The binder covered a patch of small ribosomal subunit protein bS20 formed by two helical segments, a short loop and the end of the chain, where lysines lie among hydrophobic side chains. The binder was an antibody Fv with a heavy chain (HC) and a light chain (LC). All structures and binding effects described here were computed, and none was measured experimentally.

Target sequence: MANHKSAKKMIKVIAKRTLINKMRKSKTRTAIRNLVDIIKSGDKENVVLAFRNAESNLHKCVNKGVIHRNTAARKISRLNAKVKALMTA

Starting design: VH: QVQLVQSGAEVKKPGASVKVSCKASGYTFTFVVIHWVRQAPGQGLEWMGYINPEFGNTKYHQNFKDRVTMTRDTSISTAYMELSRLRSDDTAVYYCARNGPRGLSEVALAYWGQGTTVTVSS VL: DIVMSQSPSSLSASVGDRVTITCKSSQSLYSSYFNRILLAWYQQKPGKSPKLLIYWASNLESGVPDRFSGSGSGTDFTLTISSLQPEDFATYYCQQSLNLPTFGQGTKLEIK

Backbone model:
């Protein structure tokens, strides 16, 4: 029988990491939704700050292995194009 | 060749509505906002608003927000501007316009439709 | 709204003259996002759509003759035609795009 105390500790560590990563994904989705709402409202004053917040959350997800670097890069590029469309209007 | 082609001249009575179309070609329609600008006879240019064809979201100048509706049909690369409750002082040429190329005149209106004359008379 | 005031409202000049048209904005037109001044100049002839001449205050649009130039910063801008030609008879508009686009009231240039 493997060390019961060691197995029990590992289960708790995995559960905590899973919850933290789920919260990171949710925070990122919220930041992106907020950015898209600001773009749709035409708010040039706040859109750059909202973009930086979405970008920061995407980078955190990459650094913690929650999403792949290339996935985040594509999403950031597409969001930046939408910000630029607003800023040129 | 970027091209914006507008619908033909309209004659309307006060209280009616008018819907002007602007068909875009030569670029990806959803990538750039479409502006609407009007010009009353002998007067200057007046910005009315824009539509972002990607989302269909709009921004209207305060003077028109209660009477203007801008829409688009991405399947035929066409933007529309509808002005309701027309008054005689809405008599003008109505233009659609698009920003210039990225990195160049992207913050200026480099491409214009030919204009649509709307005459509002009793 | 950013108010754009042009001066003069109209002027007459002879072929070969240097012409200067001014435009004043109610606030700075500098954009930190673009690192540019968001001021454009347009030419409009009777019965025609406006034609872009200058963007970013001083950049000449492709196909525009180099006798046209733009300058200025902050809130004060000028369009200069160095040697007036007969085809330059038109109305000229400045326009800002820092916020909701607004145009100056126009300057009508008549050639004697």
């Amino acid at each position: 029988m493997a060390n019961h105390k060691s197995a029990k500790k590992m289960i708790k560590v995995i559960a905590k990491r899973t919850l933290i990563n789920k919260m990171r994904k949710s925070k990122t989705r919220t930041a992106i939704r907020n950015l898209v709402d600001i773009i749709k409202s035409g708010d040039k004053e706040n859109v750059v700050l909202a973009f930086r917040n979405a970008e920061s959350n995407l980078h955190k997800c990459v650094n913690k292995g929650v999403i792949h670097r290339n996935t985040a890069a594509r999403k950031i590029s597409r969001l930046n194009a939408k910000v630029k469309a607003l800023m040129t209007a | 060749q970027v091209q914006l082609v507008q619908s033909g001249a309209e004659v309307k009575k006060p209280g009616a509505s008018v819907k002007v179309s602007c068909k875009a070609s030569g670029y990806t329609f959803t990538f750039v906002v479409i502006h609407w600008v009007r010009q009353a006879p002998g007067q200057g240019l007046e910005w009315m608003g824009y539509i972002n064809p990607e989302f269909g979201n709009t921004k209207y100048h305060q003077n028109f927000k209660d009477r203007v509706t801008m829409t688009r049909d991405t399947s035929i690369s066409t933007a529309y501007m509808e002005l309701s409750r027309l008054r005689s002082d809405d008599t003008a040429v109505y233009y659609c316009a698009r920003n210039g190329p990225r990195g160049l005149s992207e913050v200026a209106l480099a491409y214009w439709g030919q204009g649509t004359t709307v005459t509002v008379s009793s | 709204d950013i108010v754009m005031s042009q001066s003069p409202s109209s002027l007459s000049a002879s072929v070969g003259d240097r012409v200067t048209i001014t435009c004043k904005s109610s606030q700075s037109l500098y954009s930190s996002y673009f690192n540019r001044i968001l001021l454009a100049w347009y030419q409009q002839k009777p019965g025609k759509s406006p034609k872009l001449l200058i963007y970013w205050a001083s950049n000449l649009e492709s196909g525009v003759p180099d006798r046209f130039s733009g300058s200025g910063s902050g809130t004060d801008f000028t369009l200069t035609i160095s040697s007036l030609q007969p085809e330059d008879f038109a109305t000229y508009y400045c326009q800002q795009s820092l916020n909701l686009p607004t145009f100056g009231q126009g300057t009508k240039l008549e050639i004697k």

Numbering runs sequentially along each chain. Binder residues carry HC or LC, and unprefixed residues belong to the target. Each variant was made from, and compared with, the best design up to that point, called the parent sequence.

## Variant 1: HC Y50W

HC Y50W, in CDR-H2, was predicted to strengthen binding. The tyrosine had rested against A89, whereas tryptophan also reached G42 and L86. Its larger ring system probably helped by spanning the target's loop and terminal helix. Elsewhere, HC R102 gained packing against K84 and HC F55 lost contact with I39. The substitution was carried forward.

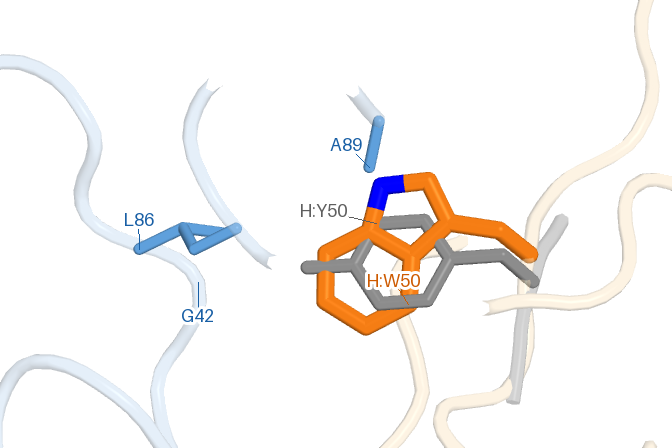
HC Y50W, with the old side chain in gray, the new one in orange and target residues G42, L86 and A89 in blue. In every panel, a dashed line is a polar contact in that particular model; the discussion ignores those that don't recur across predictions.

## Variant 2: HC E106Q

The CDR-H3 substitution HC E106Q was predicted to weaken binding greatly. Glutamate had formed a salt bridge with K84 and lain against T88; with glutamine, the complex could not be modelled reliably. Because glutamine is similar in size but neutral, the negative charge was probably what mattered. The parent sequence was kept.

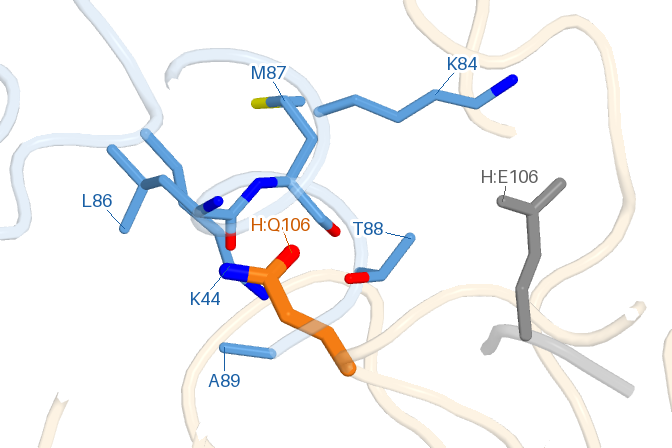
HC E106Q overlaid on the parent's pose, near target residues including K84 and T88.

## Variant 3: HC V33S

HC V33S weakened predicted binding and was set aside. In CDR-H1, valine had packed against A89, which serine only grazed. A small polar side chain is likely a poorer partner for alanine's methyl group, and renewed contact between HC F55 and I39 did not make up the difference.

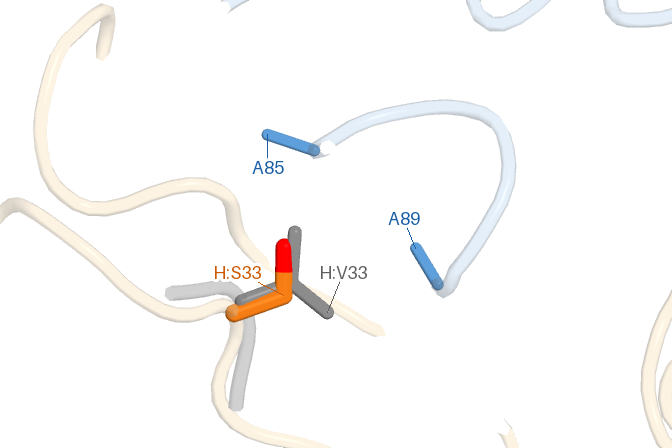
HC V33S beside target residues A85 and A89.

## Variant 4: HC N99M/E106L

Together, HC N99M/E106L were predicted to weaken binding severely, and neither was kept. In the parent's CDR-H3, HC N99 had hydrogen-bonded to the T88 backbone while HC E106 paired with K84. The variant gave no dependable pose. Two hydrophobic side chains would be unable to reproduce those polar interactions, though their separate costs were unknown.

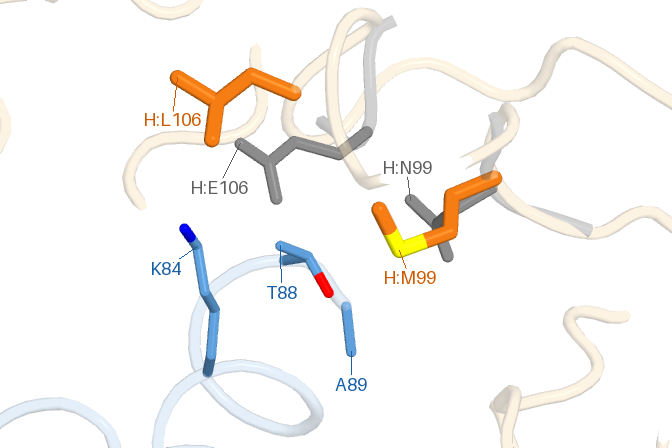
HC N99M/E106L overlaid on the parent's pose, with target residues K84, T88 and A89.

## Variant 5: LC N99D

With LC N99D in CDR-L3, predicted binding became much weaker, so the parent sequence stood. The asparagine had only brushed K44, yet the aspartate variant could not be placed with confidence. An acid near a lysine might have seemed attractive, and the contacts did not explain the result.

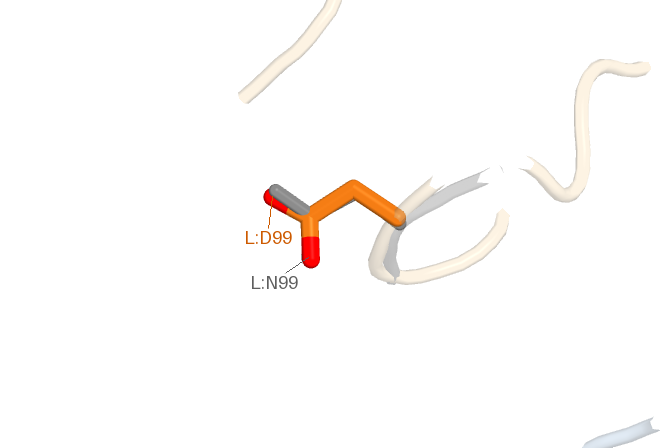
LC N99D overlaid on the parent's pose, with no target residue close enough to draw.

## Variant 6: HC F31I/E106K

HC F31I/E106K was predicted to weaken binding sharply and was discarded. HC F31, in CDR-H1, had made no consistent target contact, while HC E106 had paired with K84. No reliable complex emerged. Lysine would replace that attraction with repulsion, an explanation consistent with HC E106Q, although a cost from HC F31I could not be excluded.

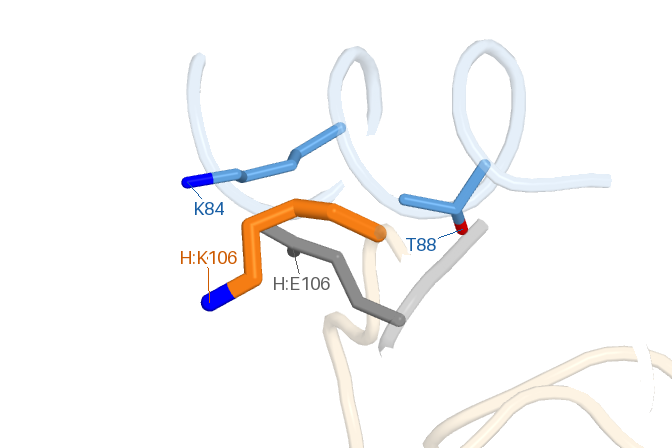
HC E106K overlaid on the parent's pose, with target residues K84 and T88.

## Variant 7: LC Y33D

A large predicted weakening followed LC Y33D, which was not retained. This CDR-L1 tyrosine had covered a largely hydrophobic patch including V48, V83 and M87, and without it the binding geometry was uncertain. Aspartate is short and costly to remove from water, so it probably could not stand in for the ring.

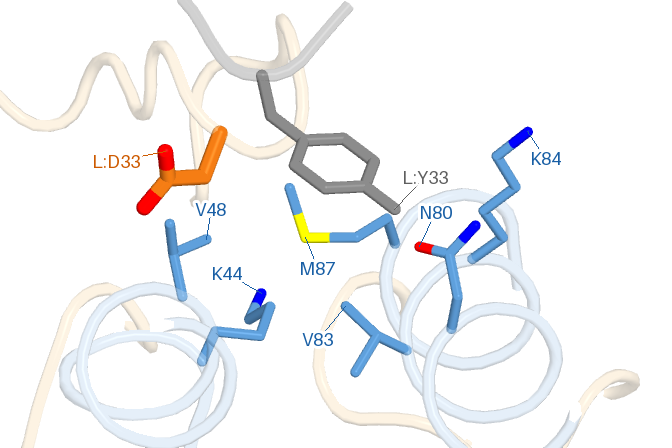
LC Y33D among target residues including V48, V83, K84 and M87.

## Variant 8: HC R102E/V107T

The CDR-H3 pair HC R102E/V107T was predicted to strengthen binding. Arginine had held a positive charge close to K84; glutamate preserved the packing there and added a salt bridge. Threonine, much like valine in shape, stayed against T88. Turning repulsion into attraction was the more evident explanation, but neither substitution was tried alone. Both entered the parent sequence.

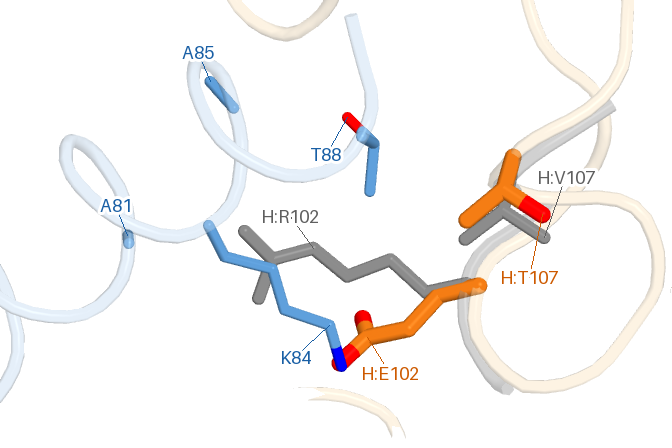
HC R102E/V107T with target residues A81, K84, A85 and T88.

## Variant 9: HC N57H/N99D

HC N57H/N99D greatly weakened modelled binding and was dropped. HC N57, in CDR-H2, had packed against K40 and hydrogen-bonded to its backbone, while HC N99 bonded to the backbone of T88. The variant had no trustworthy pose. Histidine changes the reach of the polar atoms, and aspartate lacks asparagine's hydrogen-bond donor, so either might have disrupted a backbone contact.

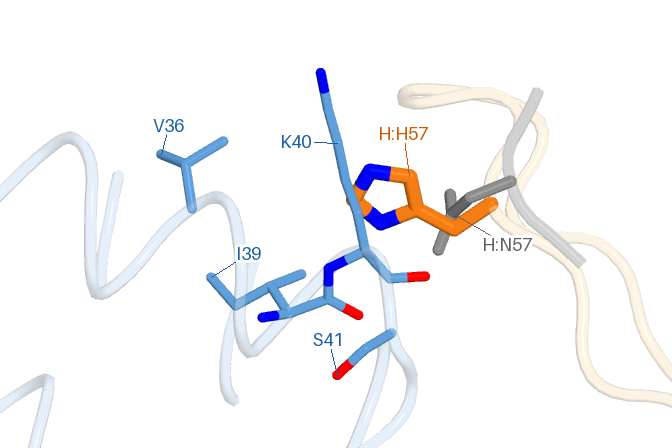
HC N57H overlaid on the parent's pose, with target residues V36, I39, K40 and S41.

## Variant 10: HC F55Y/LC S97Y

Combining HC F55Y/LC S97Y was predicted to weaken binding substantially, leaving the parent sequence unchanged. HC F55, in CDR-H2, had lain against I39, K40 and K82, and LC S97, in CDR-L3, had made a backbone hydrogen bond with K44. The new arrangement was too uncertain to interpret. Either the added hydroxyl on the HC ring or the much bulkier LC side chain could have interfered.

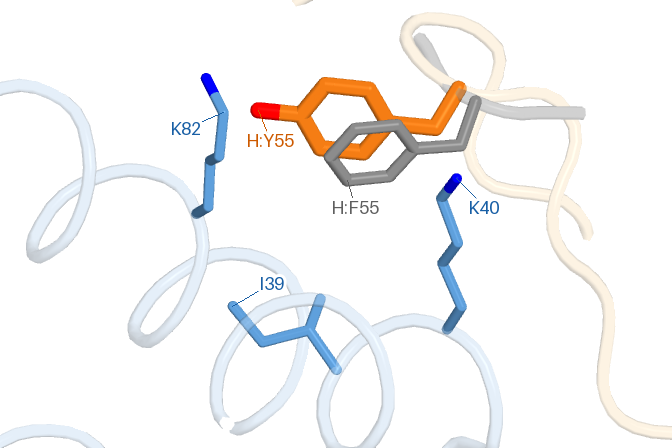
HC F55Y overlaid on the parent's pose, with target residues I39, K40 and K82.

## Variant 11: LC Y33L/F34L

Predicted binding weakened steeply with LC Y33L/F34L, and the pair was rejected. Of the tyrosine's partners V48, V83 and M87, LC L33 retained only V48. LC F34 had covered M87 and T88, but its replacement scarcely reached M87. Hydrophobic character alone seemed insufficient in CDR-L1, probably because leucine lacks the reach and broad face of an aromatic ring.

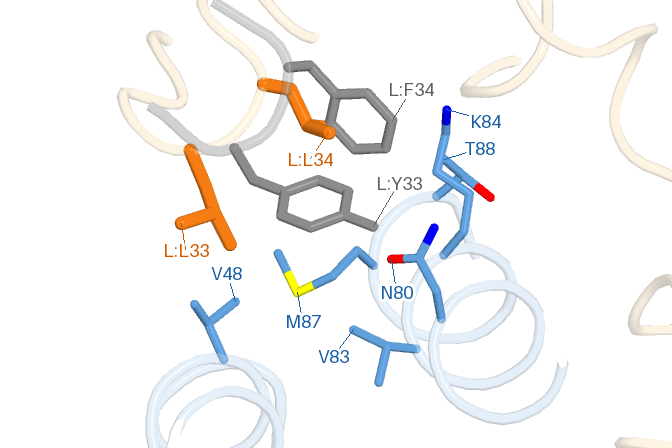
LC Y33L/F34L with target residues including V48, V83, M87 and T88.

## Variant 12: LC F34Y

LC F34Y was predicted to weaken binding, so phenylalanine stayed. Tyrosine remained against M87 but exchanged packing on T88 for a hydrogen bond to its backbone. Meanwhile, HC E106 lost its salt bridge with K84, and HC T107 lost contact with T88. Accommodating the hydroxyl apparently cost more in neighbouring interactions than the new bond returned.

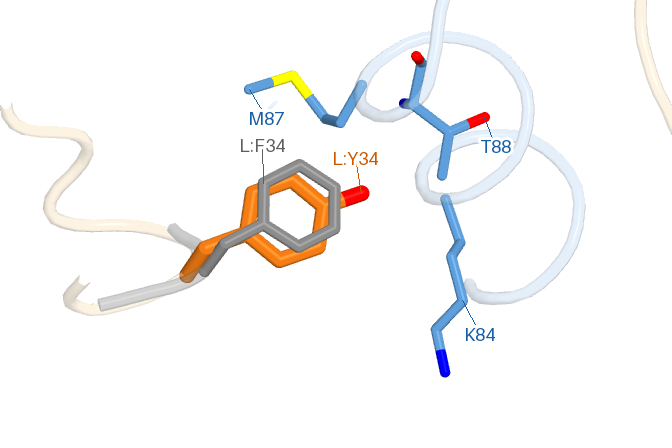
LC F34Y beside target residues K84, M87 and T88.

## Variant 13: HC V33L/E102Y

HC V33L/E102Y weakened computed binding and was not carried forward. Leucine met A85 in place of A89, while tyrosine packed against K84 and T88 without the glutamate's salt bridge. The hydrogen bond from HC K59 to the S41 backbone also disappeared, as did packing between HC T107 and T88. The added bulk seemed a poor trade, though neither substitution could be singled out.

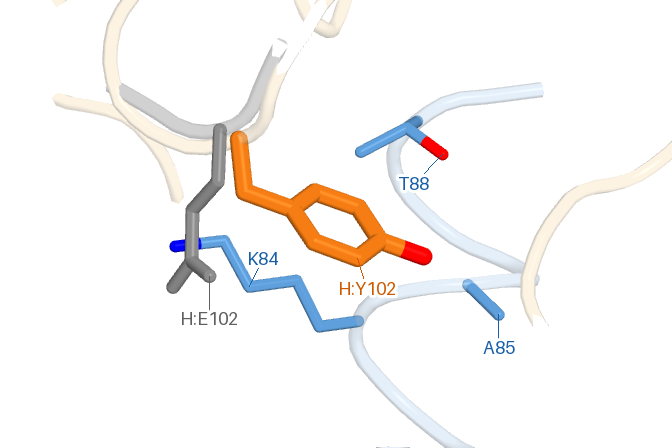
HC E102Y with target residues K84, A85 and T88.

## Variant 14: HC N52Y

In CDR-H2, HC N52Y was predicted to strengthen binding, and it joined the parent sequence. Asparagine had made no lasting target contact, whereas tyrosine reached I39, K82 and A85. HC N57 also gained a hydrogen bond to the I39 backbone. The ring probably filled unused space against both helices.

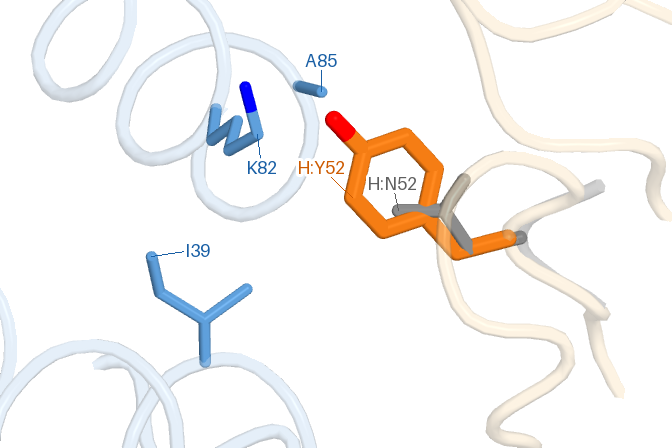
HC N52Y with target residues I39, K82 and A85.

## Variant 15: LC I37N

LC I37N left predicted binding essentially unchanged. Neither side chain at this CDR-L1 position consistently touched the target, which probably explained why a marked change in polarity was tolerated. The parent sequence kept isoleucine.

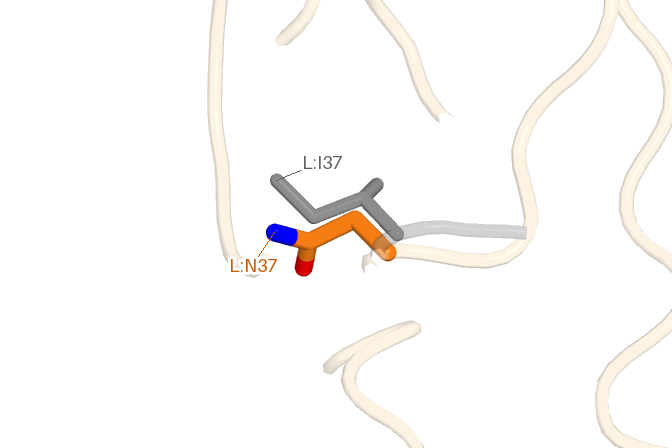
LC I37N, with no target residue close enough to draw.

## Variant 16: HC F55L/N57D

HC F55L/N57D was predicted to weaken binding greatly and was set aside. Phenylalanine had by now been contacting V36, I39, K40 and K82, of which leucine kept only K82. Aspartate merely skimmed I39 and K40, without asparagine's hydrogen bonds to their backbone. HC Y52 also lost I39, and HC E54 lost both its packing and its salt bridge with K82. Together, the substitutions appeared to loosen much of CDR-H2.

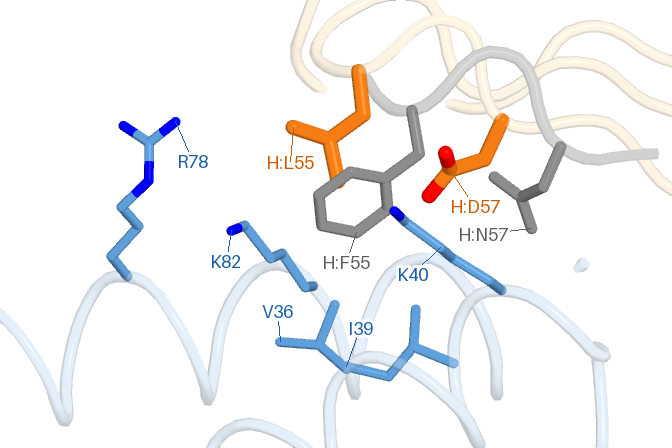
HC F55L/N57D with target residues V36, I39, K40, R78 and K82.

## Variant 17: HC F55Y

On its own, HC F55Y made little difference to predicted binding and was not adopted. Tyrosine preserved the ring's contacts with V36, I39, K40 and K82. This tolerance pointed to LC S97Y as the likelier problem in variant 10, although the parent sequence had since acquired HC Y52.

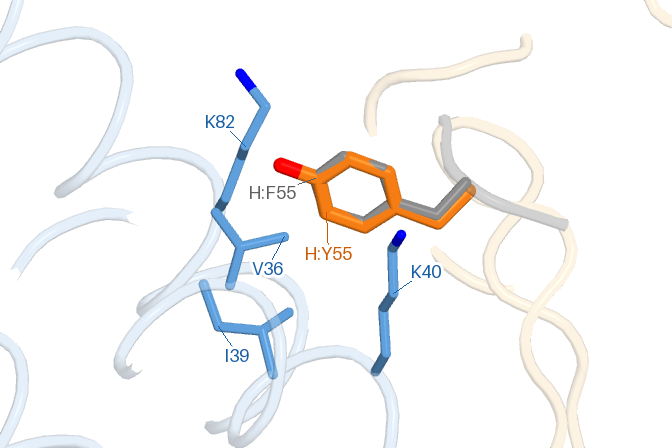
HC F55Y with target residues V36, I39, K40 and K82.

## The final design and what the target favored

The best design was variant 14, carrying HC Y50W/N52Y/R102E/V107T with an unchanged LC. It was predicted to bind much more strongly than the starting design, and its interface was modelled with confidence.

Final design: VH: QVQLVQSGAEVKKPGASVKVSCKASGYTFTFVVIHWVRQAPGQGLEWMGWIYPEFGNTKYHQNFKDRVTMTRDTSISTAYMELSRLRSDDTAVYYCARNGPEGLSETALAYWGQGTTVTVSS VL: DIVMSQSPSSLSASVGDRVTITCKSSQSLYSSYFNRILLAWYQQKPGKSPKLLIYWASNLESGVPDRFSGSGSGTDFTLTISSLQPEDFATYYCQQSLNLPTFGQGTKLEIK

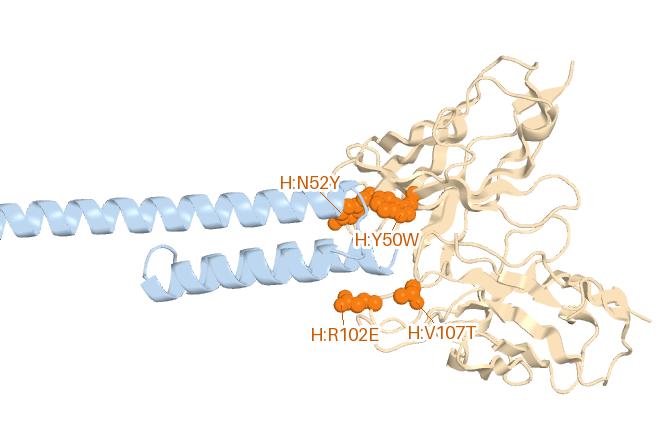
The whole final complex, with the target in pale blue, the binder in pale orange and side chains that differ from the start as orange spheres.

The predictions favored broad aromatic side chains across this surface: HC W50 against G42, L86 and A89, HC Y52 against both helices, and phenylalanine or tyrosine at HC position 55. LC Y33 and LC F34 together covered V48, M87 and T88, while the compact, hydrophobic HC V33 suited A89.

Around that packing, the favored design met lysines with acids, pairing HC E102 and HC E106 with K84, and HC E54 with K82. It also held the target's backbone through HC N57, HC K59 and HC N99, and kept the small LC S97 beside K44.

The predictions argued against removing the negative charges near K84, replacing the contacting rings with leucine or aspartate, or introducing aspartate at LC position 99. Paired substitutions also suggested leaving the backbone-binding asparagines alone. An extra hydroxyl or a bulkier side chain was disfavored where it came at the expense of an existing salt bridge.